Redesigning a minibinder against acyl-CoA thioesterase II

The target is acyl-CoA thioesterase II from Gammaproteobacteria: MNFDLNQLITHLKVEKIGELHFRGRNLPGKRRAVFGGQVVAQALSAAIQTAPADRLPHSLHCHFLRPGNIALPIEFDVTVIRDGGSFSLRQVSALQDGKTIFLATVSFQVPEHGLQHQLPAPEMEPRETMISEWEFWQQVQQERPELTYLRPDNFTALDILSHFRPGVDAPAPQQDPQQSFWFKANGQLQTQADHLLVVAFQSDLLFLNTALHAHPYTLIDPEVQAASLDHCLWFYDHIDATDWLYYHMRSPLSGGGRGLNHGYFYTESGKLVASTAQEGLMRVRR

The starting design is a 94-residue minibinder: GLAERIYEKLVDILDEADNDDDDDGGLSAGQEVFLERLIKIIKENVSDEEKEEFEEFVEENEEKFMKLSLRFLEEIAKELIELGIEEAEEVLNR

Computed backbone of the complex, before any changes:
Amino acid sequence: MNFDLNQLITHLKVEKIGELHFRGRNLPGKRRAVFGGQVVAQALSAAIQTAPADRLPHSLHCHFLRPGNIALPIEFDVTVIRDGGSFSLRQVSALQDGKTIFLATVSFQVPEHGLQHQLPAPEMEPRETMISEWEFWQQVQQERPELTYLRPDNFTALDILSHFRPGVDAPAPQQDPQQSFWFKANGQLQTQADHLLVVAFQSDLLFLNTALHAHPYTLIDPEVQAASLDHCLWFYDHIDATDWLYYHMRSPLSGGGRGLNHGYFYTESGKLVASTAQEGLMRVRR
Amino acid sequence: GLAERIYEKLVDILDEADNDDDDDGGLSAGQEVFLERLIKIIKENVSDEEKEEFEEFVEENEEKFMKLSLRFLEEIAKELIELGIEEAEEVLNR
């Protein structure tokens, strides 16, 4: 069963079950663990619903503490840390069966104009050099059907283009590990908050894999133990997730059983609208 | 019978993995595929009634399954091979 954009947004917008308490449903799929991007977006939704209406999130910092169990709903508890004249801060805990699986802080700011600068955007890979997520999973079905267990059911909600590879052989290790996606929501979004939820959701997709590109392994190697450990997300400007956005990721370091990754979201014109950082656990075991 | 033997081995391995208390939080994508291939093989070697019981067992023990590491996944595959389920060799040899 394929999810469209409306169904995705409905799942990312958590249900209010108390003044500072919310419940999220899990996206459907065959995988047993909840996608981290879902939890980031749902926590952001919970925080947004408790913040004054005159401000939007500008910063999110979180830790992934336990894998989410797809068989259980997720409950979100929000703590109001601060409501100032220009800024608010919320803490969000995500729980399943009384265990904390995720913890975030979200900062909000009343819109403000100020000094501006941006470094030049990187050269963007043309979309015609990439394949869609749909094309990728068709190729996987033919070449490695056992891997279709990993296919998300929501791939019709977002148009995602990347250098996906059938056959799953590791490419040669890169000295400058990078990866990029073009993506957009496939349909209409109603509010700026909805656009931010889509970006938050997308921001975790394969992000930890960037560091792995420095090494002769893939995420599907059973010897590789990988999981997102933390995640930071900053929003800088009005975001339109229904237009193409370029998510460019780069890894400056692997070490200590982890990989560090930085990411940047650009419009087609090269305007930087959001950025990310995350470490992923990255162990090779037997 | 065969299903009973499989069930006994799984319970032992799941309990051992649960006690190993690995804090790094779950199966990677490759390990999930490994596990799902084993689950499929088990379901293909038991009766339809036993399939439903096994599916319920998996659901009831979801947290323990998510604590499996590659070592334990390979142990499951080896136990299935010892029970005569040769399909598990392909998963083990990946």

The site combines a greasy helical patch (target L147, Y149 and L150), a stretch from L219 to Q225 with exposed backbone, and positive side chains including R31, R32, K99 and R283. The binder meets it mainly through helix 2, helped by the preceding loop, helices 3 and 4, and its last residue.

All structures and binding effects described here are computed predictions, and none has been measured. Each candidate carries binder mutations made on the reference, the best design so far, and is compared with it.

Problem: What do E36V and I39W do together in helix 2?

Solution: The pair is predicted to be deleterious, so the starting design remains the reference. Binder E36 forms a salt bridge with target R32 and rests against Y149, while valine keeps only the tyrosine contact. Binder I39 grazes target R32, and tryptophan finds no steady partner. Salt bridges to target R283 and K99 also disappear elsewhere. Lost charge pairing is a plausible cause.

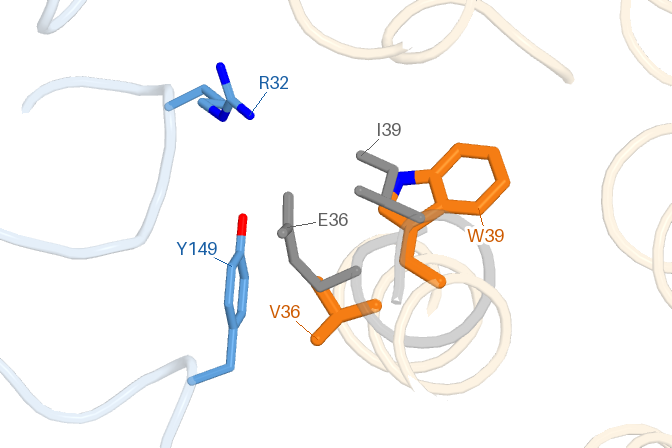
E36V and I39W near target R32 and Y149, with old side chains gray, new ones orange and target residues blue. Dashes in these pictures mark polar contacts in a single prediction; only those that persist from model to model count as bonds in the text.

Problem: How does the binder take D22E in the loop and E32K in helix 2?

Solution: This candidate is predicted to be strongly deleterious and is dropped. Binder D22 only brushes target R283, but E32 pairs with target R31 and both hydrogen-bonds to and leans on Y149. The mutant cannot be placed reliably on the target. A lysine facing an arginine suggests repulsion, though the mutations are not tested separately.

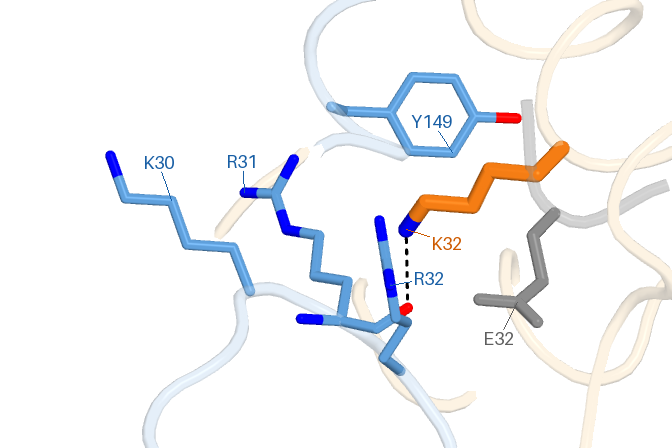
E32K with target K30, R31, R32 and Y149.

Problem: What comes of M66I in helix 3?

Solution: M66I is predicted to be neutral and is not kept. The branched isoleucine lies against target R32 and N69 as the flexible methionine does, so either hydrophobic side chain seems to serve. Nearby, binder K67 comes close to the like charge of target K99.

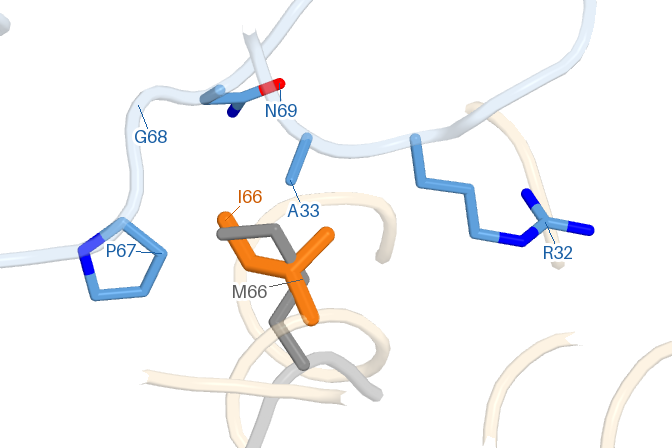
M66I with target R32, A33, P67, G68 and N69.

Problem: What happens with A29E in helix 2 and E62N in helix 3?

Solution: Together they are predicted to be beneficial, and this candidate becomes the reference. Binder E29 keeps alanine's contact with target L150, reaches L219 and adds a salt bridge to R31. At binder position 62, asparagine gives up the salt bridge to target R32 but stays against that residue, hydrogen-bonding to its backbone and to N69, which it also touches. Both changes look chemically suitable, and neither can claim the gain alone.

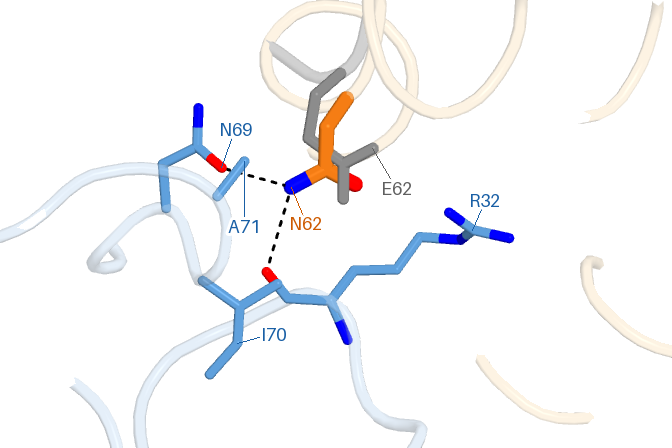
E62N with target R32, N69, I70 and A71.

Problem: How do D24E in the loop and L70K in helix 4 fare?

Solution: The predicted effect is strongly deleterious, and the reference stands. Binder D24 makes a backbone hydrogen bond to target Q225 and a salt bridge with R283, whereas the longer glutamate merely skims L281 and R283. Binder K70 still lies on target P222 and E223, as leucine does. The cost could come from the lost loop contacts, from putting a charge against proline, or from both.

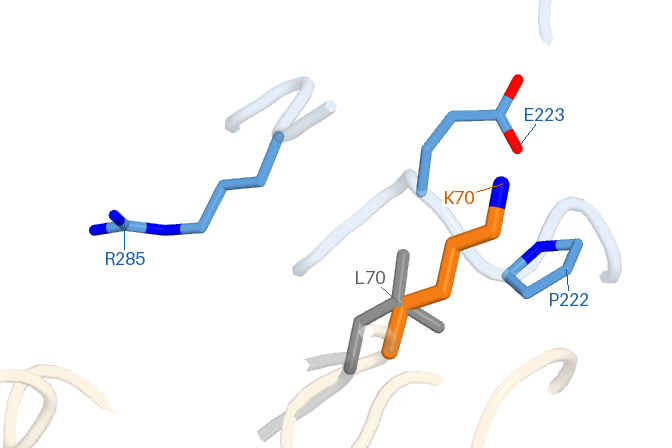
L70K with target P222, E223 and R285.

Problem: What if V33I in helix 2 accompanies M66I?

Solution: This combination is predicted to be beneficial, and both mutations enter the reference. Binder V33 touches target E146, L147 and L150; isoleucine keeps the leucines and trades E146 for Y149. Binder position 66 exchanges target A33 for P67 while keeping R32 and N69, and binder E63 approaches the like charge of target D97. Since M66I alone is neutral on the starting design, a better hydrophobic fit at 33 is the likelier source, although the background differs.

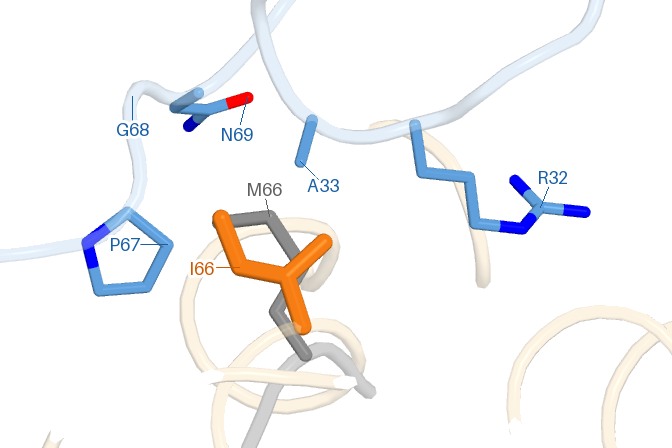
M66I beside target R32, A33, P67, G68 and N69.

Problem: What do N62E and I66K do to helix 3?

Solution: They are predicted to be strongly deleterious and are discarded. In the reference, binder N62 hydrogen-bonds to target N69 and the R32 backbone, while I66 nestles against target R32, P67 and N69. No dependable binding geometry emerges for the mutant. The starting design tolerates E62, so suspicion falls on K66, which would put a positive charge beside target R32.

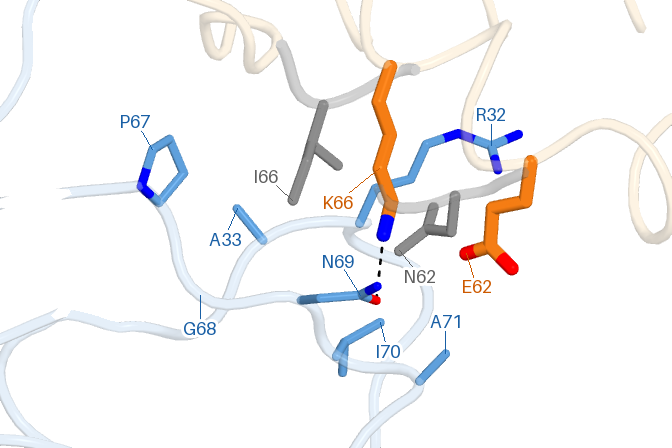
N62E and I66K with target R32, A33 and P67 through A71.

Problem: What is the effect of G25F in the loop before helix 2?

Solution: G25F is predicted to be beneficial and joins the reference. Glycine makes only glancing contact with target A227, while phenylalanine settles against target L229 and L281. This single mutation earns the credit, probably because its ring covers hydrophobic surface that glycine cannot reach. Binder D24 also gains a salt bridge with target R66, which may contribute.

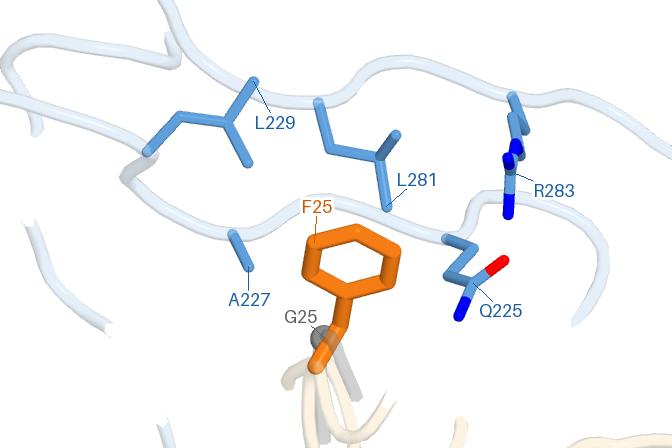
G25F with target Q225, A227, L229, L281 and R283.

Problem: How does D24E behave on its own?

Solution: Here it is predicted to be neutral, so the binder keeps D24. Either acid forms a salt bridge with target R66. This hints that L70K drives the earlier paired loss, but the loop now carries F25 and has a different partner, so the comparison is imperfect.

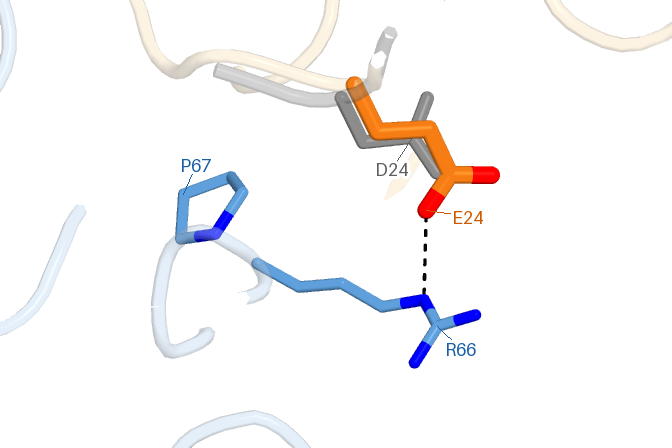
D24E with target R66 and P67.

Problem: What follows from E86D in helix 5?

Solution: The prediction is neutral, and the reference is unchanged. Neither acid has a lasting contact with the target. Elsewhere, binder S28 swaps its packing against target A226 for a hydrogen bond to that residue's backbone.

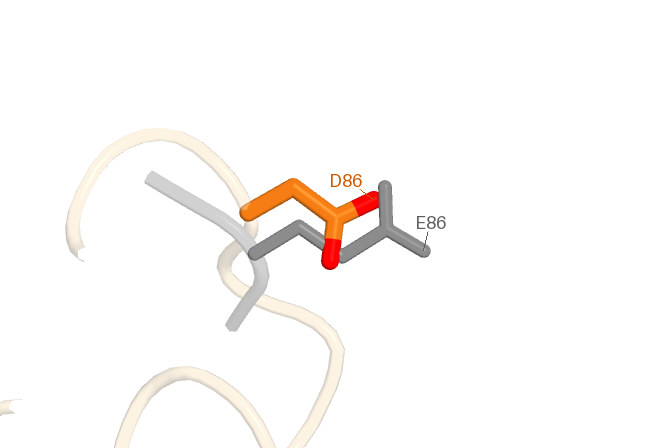
E86D, with no target residue close enough to draw.

Problem: How does helix 2 respond to E32P and I39S?

Solution: A strongly deleterious effect is predicted, and neither is retained. The mutant has no trustworthy placement on the target. Proline removes the acid that binder E32 offers to target R31, along with the side chain that lies on Y149, and it may distort the helix. Binder I39 hardly meets target R32, though serine there could weaken the binder's own fold.

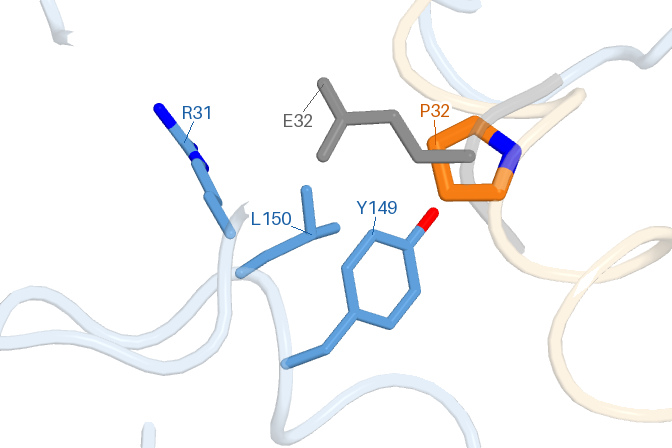
E32P with target R31, Y149 and L150.

Problem: What does R71K change in helix 4?

Solution: R71K is predicted to be neutral and is left out. Both side chains are positive and only graze target R285, which suggests a peripheral position.

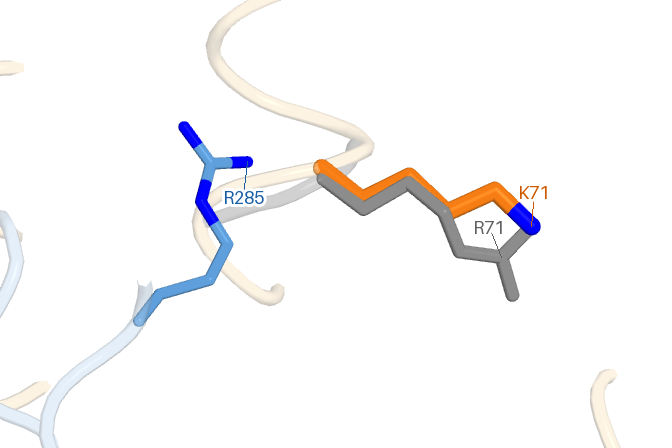
R71K with target R285.

Problem: What about V58I in helix 3 with E90K in helix 5?

Solution: This pair is predicted to be neutral, leaving the reference in place. Binder position 58 brushes target R32 with either side chain, and position 90 has no steady target contact with either charge. Binder N62 loses its packing against target R32 at no evident net cost.

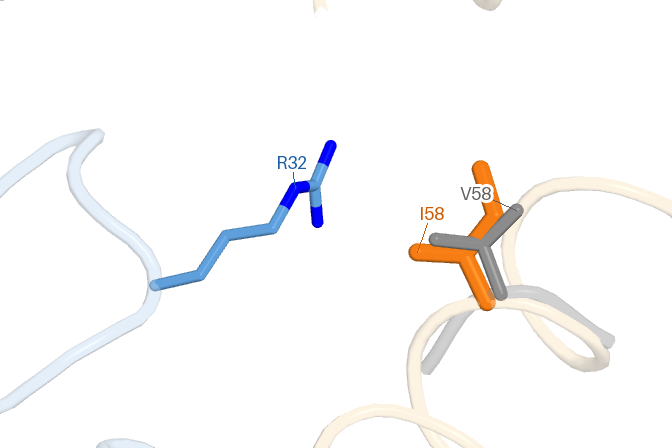
V58I with target R32.

Problem: What results from combining E32Q and V58Y?

Solution: The candidate is predicted to be deleterious and is set aside. Glutamine at binder position 32 loses the salt bridge with target R31 and the contact with Y149, and only skims R32. Binder Y58 presses more fully on target R32 than valine does, and binder E55 gains a salbridge to that arginine. Binder I33 shifts from target Y149 to I220. The new contacts apparently fail to replace those lost, although tyrosine may carry its own cost.

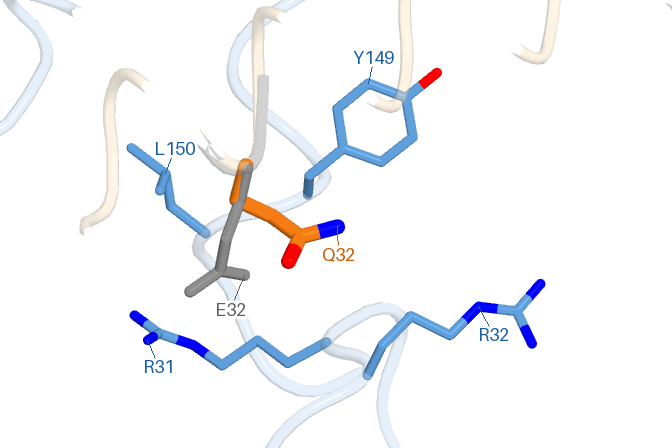
E32Q with target R31, R32, Y149 and L150.

Problem: How do D15E in helix 1 and V46L in a loop affect the design?

Solution: Their predicted effect is neutral, and neither is carried forward. Both are conservative changes at positions with no persistent target contact before or after.

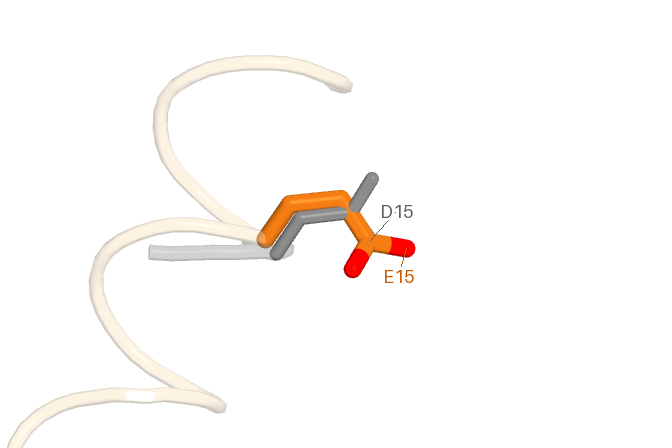
D15E, with no target residue close enough to draw.

Problem: What does K67L do in helix 3?

Solution: It is predicted to be neutral, so the binder retains K67. Leucine removes a positive charge near target K99 and rests against target P67. That looks attractive, and the contacts do not explain the lack of a gain.

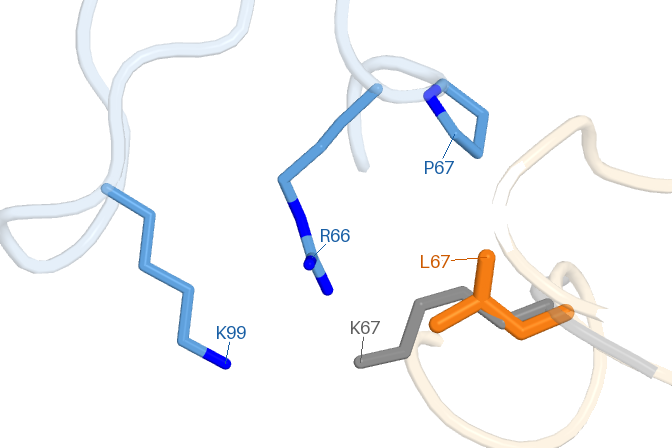
K67L with target R66, P67 and K99.

The best design carries G25F, A29E, V33I, E62N and M66I. Together they are predicted to be strongly beneficial relative to the start, and the interface is modelled with confidence.

Its sequence is: GLAERIYEKLVDILDEADNDDDDDFGLSEGQEIFLERLIKIIKENVSDEEKEEFEEFVEENNEKFIKLSLRFLEEIAKELIELGIEEAEEVLNR

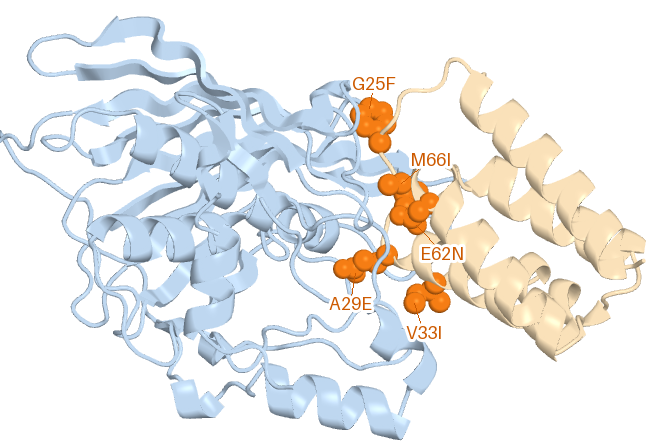
The final complex, with the target pale blue, the binder pale orange and side chains that differ from the start as orange spheres.

For this target, the predictions favor a binder whose helix 2 combines acids with hydrophobic packing. Binder E29 and E32 pair with target R31, binder E36 pairs with target R32, and binder I33 covers target L147, Y149 and L150. Binder S28, G30 and Q31 hydrogen-bond to the target backbone at V224, L219 and P222, though no candidate varies them.

Around that core, the predictions favor a phenylalanine at binder position 25 for target L229 and L281, and accept either acid beside it at 24. They also favor an asparagine at 62 for hydrogen bonds to target R32 and N69, and hydrophobic side chains at binder positions 66 and 70. The changes to avoid are removing the acids at binder positions 32 and 36 and placing lysine at 66 or 70, with the caution that each of these warnings comes from paired mutations.